The target is a GIY-YIG nuclease family protein from an uncultured Adlercreutzia species.

Target sequence: MDAVKRKEIAAAWKSRRPNMGVFAVTCTATGDVFLGAAVDTDRAMNGVRARLDGGLHRCKQLQALWNEYGAEGFEYEVVELLEYDDPNDVGPDDLEALLALVAERRPETARL

Starting nanobody, numbered sequentially along the chain: EVQLVESGGGLVQAGGSLRLSCVASGITLGSRRMAWYRQPPGNERDWVATILLRITLYADSVKGRFTVSRDNAKNTLYLQMNSLEPEDTATYYCWDGENKIWGQGTLVTVSS

This is the structural model for those sequences.
């Protein structure tokens, strides 16, 4: 791939508007729900799946359920979309606040 | 003593706009958790919008039409309501999430 094509692909990726907000990972057999917040929820959910497949996820409860029920036992969902003008205006404290607000309305959930 | 005083309610035709104000005293709004609720006639009080830090959240029924904001210089919380519908008819309340204090409410009536 020449340098011009790599540059075009990188520019297209940078110009996309990610789905910012809160996502849920649910073990369908047990009903356990795990919430995370991210600037790019699609990328974050893919990252969770990859870490679980590798046995390296930091959330021990989620990793244990994954090991028991397998990847097909889990569902992924964006449960809250955050409206934004410029994604750089949203900092880590803002995402943590969003997660706390969403979790408060869903009391039987765990945080990633 | 913490007090919240709402104003800006009134009678408006469907499709119109209103801006509600909530002036706070005894606290500084800053980045604290504040919210708007509404109570339609003969119904329970429903959540409308929340602001915490730079995060704003909205009930599905008002997304895209209502905007919550604050002006810390005036110690005032706002609710901009656009494209009003008869179903938006309610008494609107300002709420301080830290002290759990309600305002007295301001009546909004949307005529068809």
């Amino acid at each position: 791939m020449d340098a011009v094509k790599r540059k075009e692909i990188a520019a297209a990726w940078k110009s996309r508007r990610p789905n910012m907000g809160v996502f849920a990972v649910t073990c369908t057999a047990t009903g356990d729900v795990f919430l995370g917040a991210a600037v790019d929820t699609d990328r974050a959910m893919n990252g969770v799946r990859a870490r679980l497949d590798g046995g390296l996820h930091r959330c021990k409860q989620l990793q244990a359920l994954w090991n028991e029920y397998g990847a097909e036992g889990f569902e992924y969902e964006v449960v809250e979309l955050l409206e934004y003008d410029d994604p750089n205006d949203v900092g880590p404290d803002d995402l943590e606040a969003l997660l706390a607000l969403v979790a408060e309305r869903r009391p039987e959930t765990a945080r990633l | 003593e913490v007090q919240l005083v709402e104003s800006g309610g009134g009678l408006v035709q469907a499709g119109g706009s209103l801006r509600l104000s909530c002036v706070a005293s005894g606290i500084t709004l800053g980045s604290r958790r504040m919210a708007w609720y509404r109570q339609p006639p003969g119904n329970e009080r429903d959540w409308v919008a929340t602001i915490l830090l730079r995060i704003t959240l909205y009930a599905d029924s008002v997304k895209g039409r209502f905007t919550v904001s604050r002006d810390n210089a005036k110690n005032t919380l706002y609710l901009q309501m656009n494209s009003l519908e008869p179903e938006d008819t309610a008494t609107y309340y300002c709420w301080d999430g830290e002290n759990k204090i309600w305002g007295q409410g301001t009546l909004v009536t949307v005529s068809s």

Nothing here rests on a binding measurement; every structure and effect is a prediction.

## Variant 1: L57R

L57, in the binder's CDR2, lies against target E80, L98 and L101. With L57R, the modelled complex seems more loosely bound than the starting one. The variant has no reliable placement on the target. Arginine might pair with E80, but putting a charge beside two leucines probably costs more than that could repay.

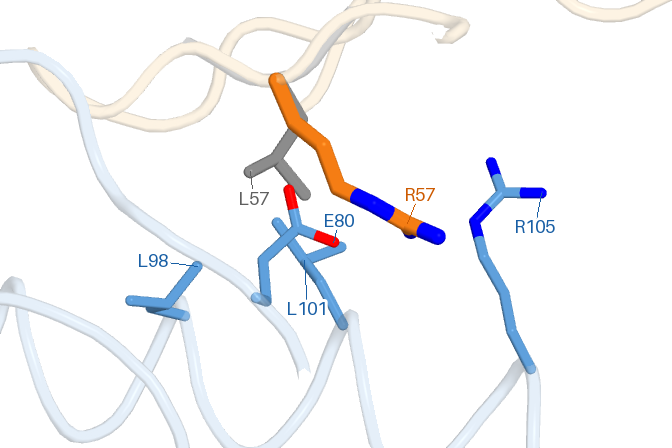
L57R laid onto the earlier pose near target E80, L98 and L101, with the old side chain gray, the new one orange and target residues blue. The close-ups each come from a single predicted structure, whose polar contacts are dashed; a bond that most other predictions lack is treated as absent in the text.

## Variant 2: I55R

Binder I55, also in CDR2, rests on target L82, D94 and L98. I55R is expected to weaken the complex. Its binding geometry is uncertain, but a long, charged side chain is probably a poor match for this largely nonpolar spot, even with D94 nearby.

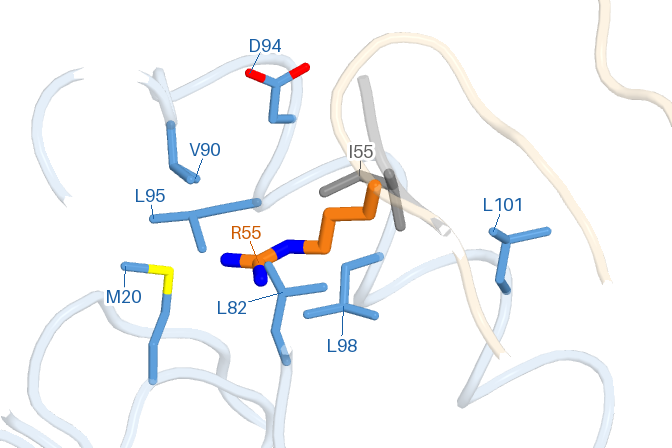
I55R laid onto the earlier pose, among target residues including L82, D94 and L98.

## Variant 3: I55P

Proline now replaces the same isoleucine, which meets target L82, D94 and L98. For the binder in complex with the target, I55P is predicted to reduce affinity. No dependable pose emerges. Proline reaches less far than isoleucine and constrains the backbone, so it may both cover the leucines poorly and distort the loop.

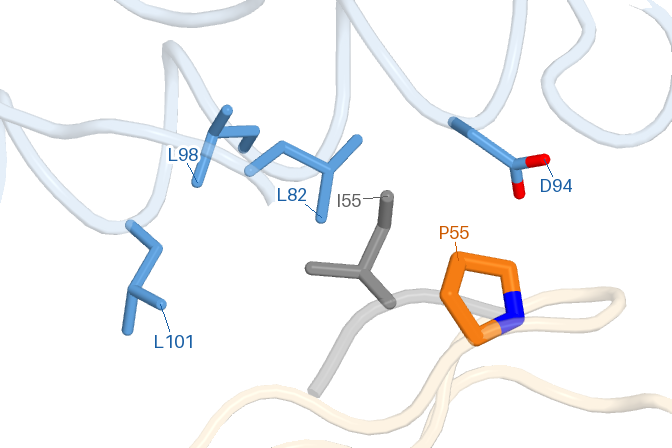
I55P with target L82, D94, L98 and L101.

## Variant 4: R33V

R33, in the binder's CDR1, touches target L101 and forms a salt bridge with E104. With R33V, the predicted complex seems more loosely bound, and the starting design remains the best design so far. The new contacts cannot be assigned with confidence. Valine offers the glutamate no polar partner in place of arginine, which may matter in this sequence.

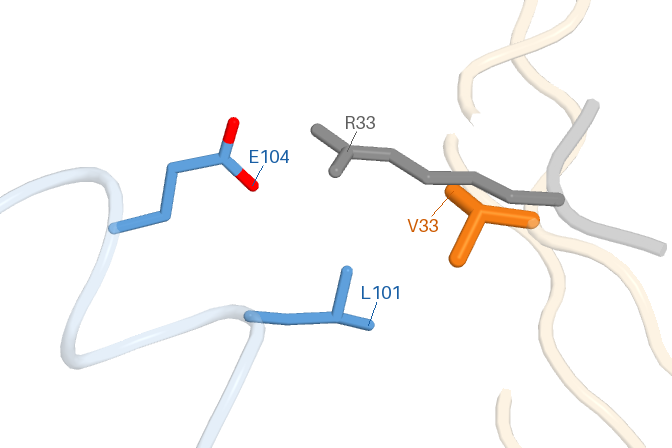
R33V beside target L101 and E104.

## Variant 5: T50N/G97A

Binder T50, in CDR2, lies against target L101, while binder G97, in CDR3, makes no steady contact. T50N/G97A is expected to strengthen the complex greatly. It becomes the best design so far, and both mutations are carried forward.

N50 keeps the contact with L101 and adds a hydrogen bond to target E104, which the binder's new A97 just grazes. Binder L53 and I55 gain contact with the target's own A97, and I55 trades target L82 for L101. An amide suits a site where a leucine adjoins polar groups, and CDR2 may sit better on the target's helix. Neither mutation is tested alone, so the credit belongs to the pair.

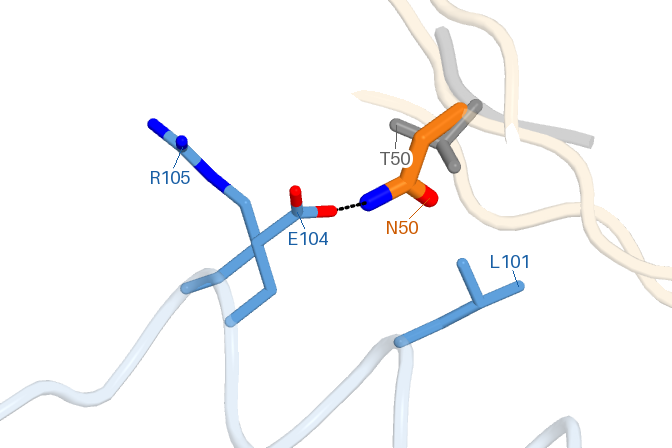
T50N near target L101, E104 and R105, with the old binder laid onto the new pose.

## Variant 6: L53F

Binder L53, in CDR2, contacts target D93 and A97. L53F is predicted to be roughly neutral for affinity and is not retained. The phenylalanine lies against target D93 and D94. Aspartates offer an aromatic ring little nonpolar surface, which may be why the extra bulk brings no benefit.

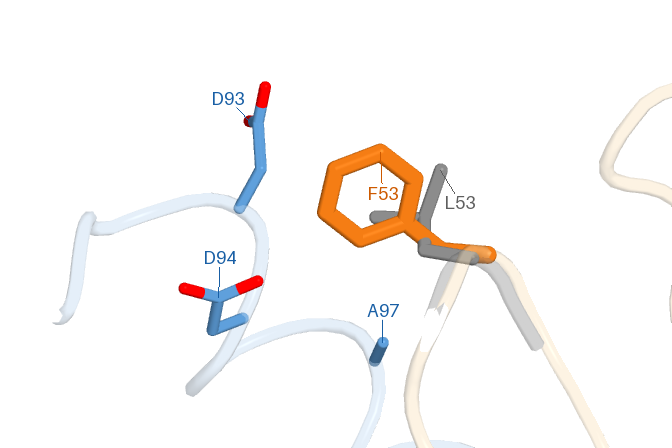
L53F with target D93, D94 and A97.

## Variant 7: R33T

In the best design so far, binder R33 still touches target L101 and pairs with E104. With R33T, the modelled complex seems more tightly bound, and the mutation is carried forward alongside T50N/G97A.

T33 only brushes L101 and E104, while binder A97 now settles against E104. Binder N50 loses its hydrogen bond to that glutamate, and L53 draws back from target D93 and A97. These contacts do not readily explain the gain, though a shorter side chain may let CDR3 approach. The contrast with R33V could reflect either threonine's hydroxyl or the presence of T50N/G97A. In this background, the salt bridge appears dispensable.

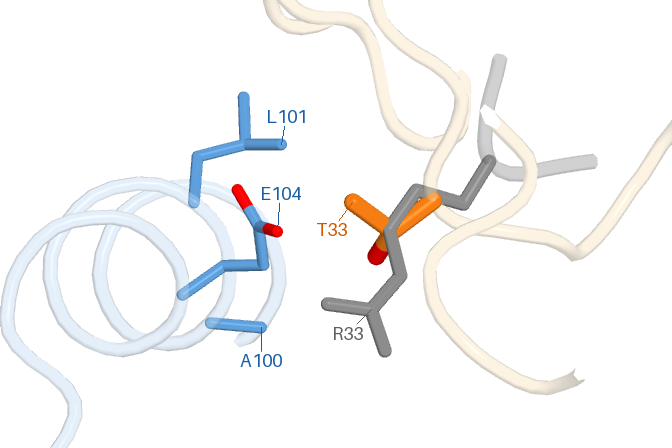
R33T near target A100, L101 and E104.

## Variant 8: L53I/L57I

Binder L53 now only skims target D93 and A97, whereas L57 lies against target E80, L98 and L101. L53I/L57I is expected to weaken the complex greatly. The variant cannot be placed reliably. Isoleucine is as nonpolar as leucine but branches closer to the backbone, so shape is a plausible cause. The more engaged position 57 is the likelier source, though the two mutations are not separated.

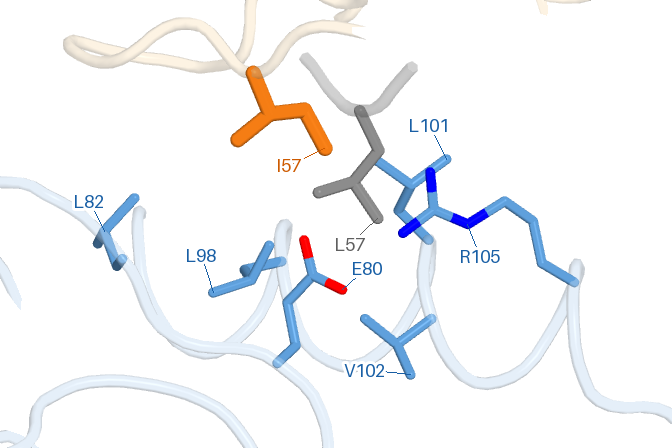
L57I among target residues including E80, L98 and L101.

## Variant 9: I55D

Binder I55 now sits against target D94, A97, L98 and L101. For the binder on this target, I55D is predicted to reduce affinity sharply. No trustworthy pose is found. Aspartate would bring a negative charge close to D94 and into a nonpolar patch, probably incurring both repulsion and the cost of shedding water.

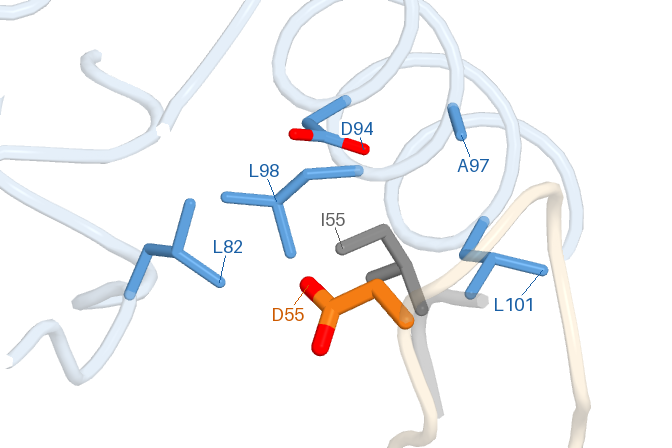
I55D laid onto the earlier pose, with target L82, D94, A97, L98 and L101.

## Variant 10: L53Q

This mutation replaces the binder leucine that lightly touches target D93 and A97. With L53Q, the modelled complex seems about as tightly bound, and leucine stays. Q53 makes only glancing contact with D93, and binder R54 no longer rests against target D94. That both glutamine and phenylalanine are tolerated suggests that position 53 lies at the rim of the interface.

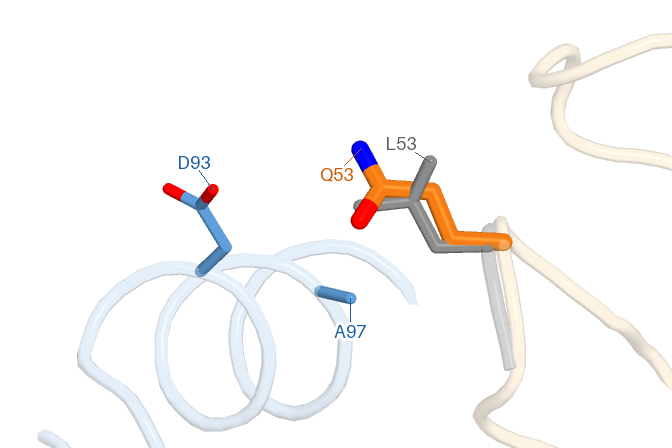
L53Q beside target D93 and A97.

## Variant 11: T56W/W95K

Binder T56, in CDR2, grazes target L101, and W95, in CDR3, grazes target E104. T56W/W95K is expected to weaken the complex markedly. W56 still hardly meets L101, while K95 forms a salt bridge with E104. The contacts leave the loss unexplained. Adding one bulky ring or removing the other might disturb the binder's own loops, but neither mutation can be singled out.

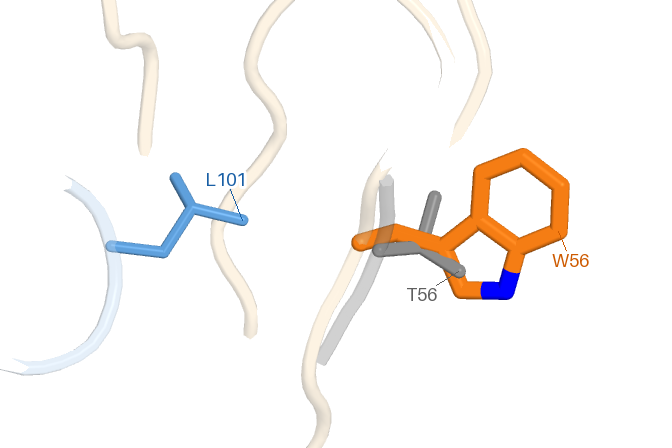
T56W near target L101.

## Variant 12: I55L

Leucine takes the place of the binder isoleucine that meets target D94, A97, L98 and L101. I55L is predicted to be an affinity-reducing change.

L55 keeps target A97 and L98 and reaches L82, but gives up D94 and L101. Binder Y37 and N50 gain hydrogen bonds to target E104, while binder R54 loses its contact with target D94 and its hydrogen bond to the backbone of D89. Moving the branch point seems to reseat the loop, and the new hydrogen bonds apparently do not compensate.

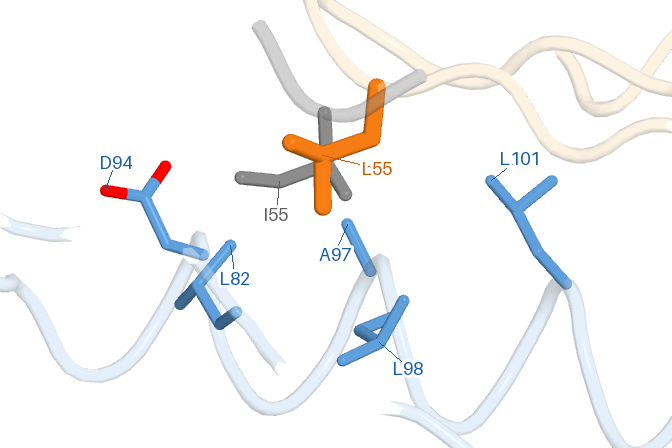
I55L with target L82, D94, A97, L98 and L101.

## Variant 13: N50I

In the best design so far, binder N50 lies against target L101 and hydrogen-bonds to its backbone. With N50I, the predicted complex seems far more loosely bound. Its geometry is uncertain. An isoleucine side chain cannot form that hydrogen bond, and it may crowd the helix or leave the backbone oxygen covered without a partner.

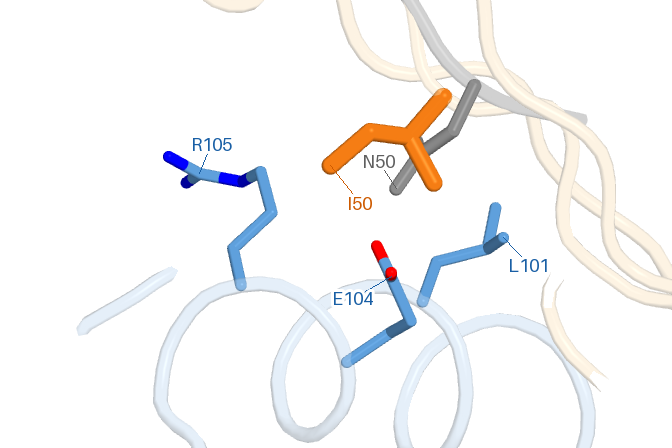
N50I laid onto the earlier pose, near target L101, E104 and R105.

## Variant 14: I55G

This mutation removes the binder side chain that contacts target D94, A97, L98 and L101. I55G is expected to weaken the complex severely. The variant finds no well-defined position on the target. Glycine probably leaves the nonpolar patch uncovered and makes CDR2 more flexible.

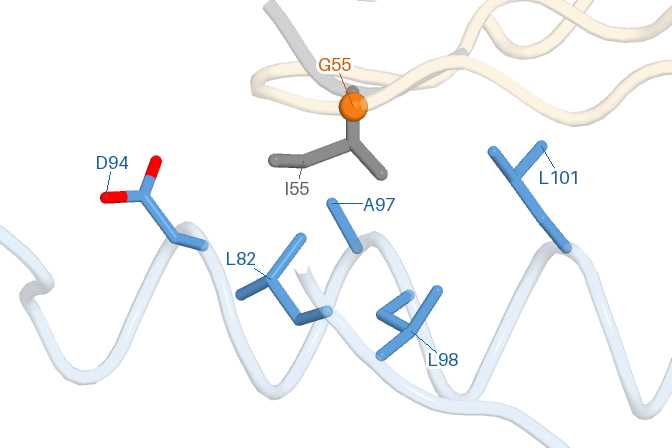
I55G laid onto the earlier pose, with target L82, D94, A97, L98 and L101.

## Variant 15: I55F

An aromatic ring now replaces binder I55 at its site on target D94, A97, L98 and L101. For this complex, I55F is predicted to bring a large reduction in affinity.

F55 meets target L82, D94 and A97 but loses L98 and L101. Binder L53 gains firmer contact with target A97, yet L57 leaves target L98, and R54 lets go of target D89 and D94. The ring seems too bulky to fit without displacing its neighbours, so nonpolar character alone does not appear to be enough here.

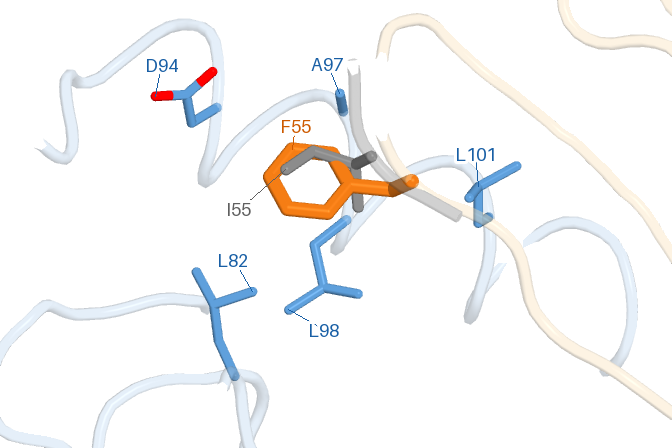
I55F among target L82, D94, A97, L98 and L101.

## Variant 16: W95H

Binder W95 makes only slight contact with target E104. With W95H, the modelled complex seems about as tightly bound, and the mutation is not kept. H95 has no steady contact with the target. The tryptophan therefore probably contributes little directly, although this does not show that a charged lysine is harmless in its place.

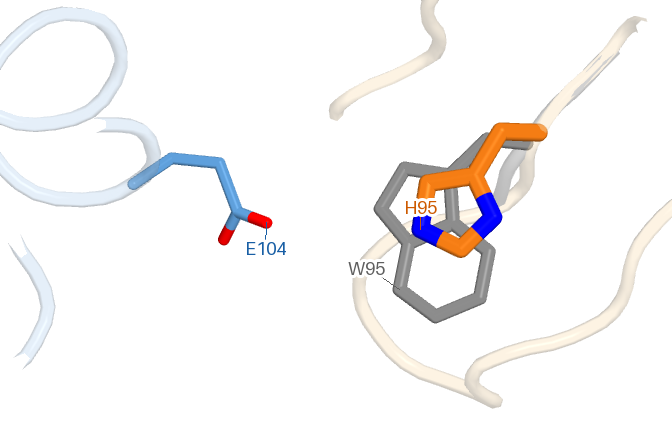
W95H near target E104.

## Variant 17: I51Q/I55L

Binder I51, in CDR2, brushes target L101, and I55 contacts target D94, A97, L98 and L101. I51Q/I55L is expected to weaken the complex.

Q51 stays at the fringe of L101, and L55 again shifts to target L82, A97 and L98. Binder N50 gains a hydrogen bond to target E104, while R54 loses its hold on target D89 and D94. Both the outcome and the rearrangement resemble those of I55L alone, suggesting that the leucine accounts for most of the loss.

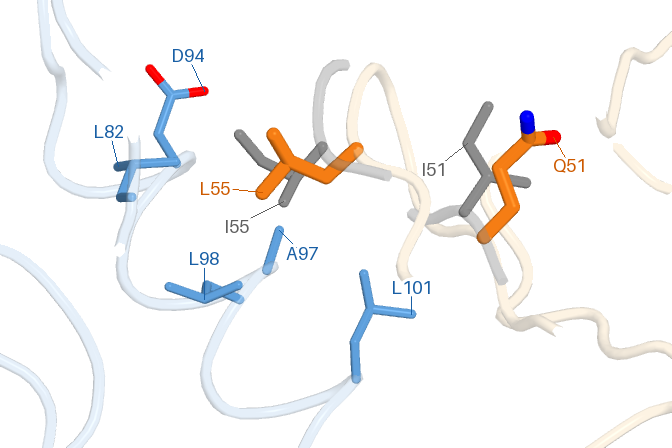
I51Q/I55L with target L82, D94, A97, L98 and L101.

## Variant 18: L52W

Binder L52, in CDR2, rests on target A97 and L101, a helical turn apart. L52W is predicted to reduce affinity steeply. No convincing pose results. The target's small alanine lets a leucine lie close to the helix, and the much larger indole probably cannot fit the same space.

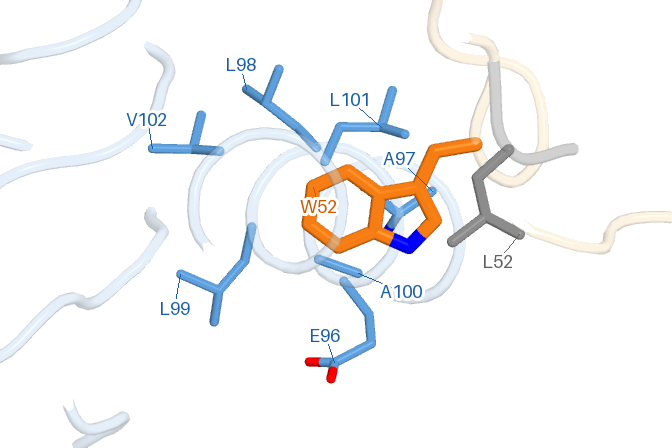
L52W laid onto the earlier pose, beside target residues E96 to V102.

## Variant 19: N50F/L52I

Binder N50 touches target L101 and hydrogen-bonds to its backbone, while L52 covers target A97 and L101. With N50F/L52I, the modelled complex seems much more loosely bound. The new contacts are uncertain. Phenylalanine removes the hydrogen-bonding amide, as N50I does, and isoleucine changes the shape presented to the helix. Either or both could be responsible.

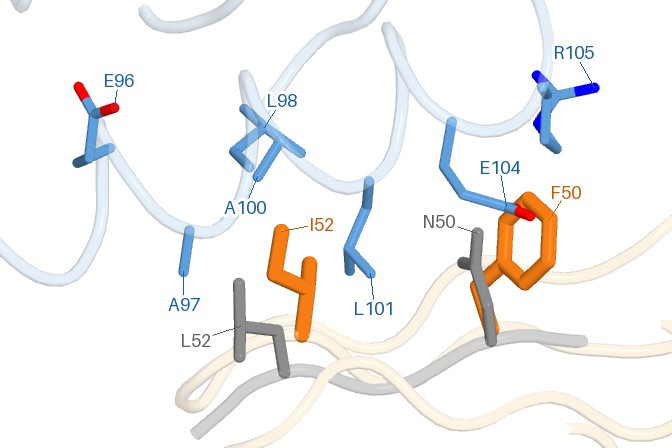
N50F/L52I laid onto the earlier pose, near target residues including A97, L101 and E104.

## What this target wants from a binder

The best design overall is variant 7, carrying R33T/T50N/G97A. It is predicted to bind far better than the starting nanobody, with moderate confidence in the modelled interface.

Final sequence: EVQLVESGGGLVQAGGSLRLSCVASGITLGSRTMAWYRQPPGNERDWVANILLRITLYADSVKGRFTVSRDNAKNTLYLQMNSLEPEDTATYYCWDAENKIWGQGTLVTVSS

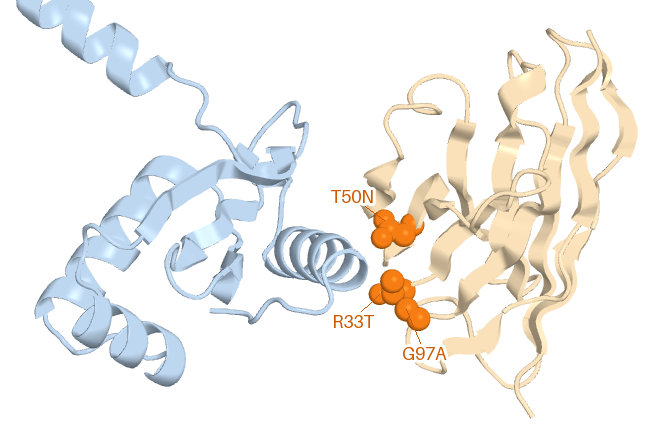
The whole final complex, with the target pale blue, the binder pale orange and the side chains that differ from the start shown as orange spheres.

The predictions favor a closely fitted CDR2 over the helical, nonpolar patch formed by target A97, L98 and L101. Binder L52, I55 and L57 cover it with medium-sized aliphatic side chains. Isoleucine is preferred at 55 over every alternative tried, even leucine, and leucine is the best-supported choice at 52 and 57.

Around that core, the predictions favor a small hydrogen-bonding side chain at binder position 50, where asparagine reaches the backbone of target L101. They also support preserving binder R54, which hydrogen-bonds to the backbone of target D89 and forms a salt bridge with D94. Binder A97 meets target E104, and framework W47 lies against target R105. R54 and W47 are never mutated, so their importance is inferred from contacts. Threonine is favored over arginine at 33 when T50N/G97A is present, while 53 and 95 tolerate some substitutions without gain.

The changes to avoid, by these predictions, are charge at binder positions 55 and 57, large rings at 52 and 55, glycine or proline at 55, and nonpolar replacements for N50. A new salt bridge or hydrogen bond to target E104 does not by itself signal stronger predicted binding, and the fit of CDR2 against the helix appears to matter more.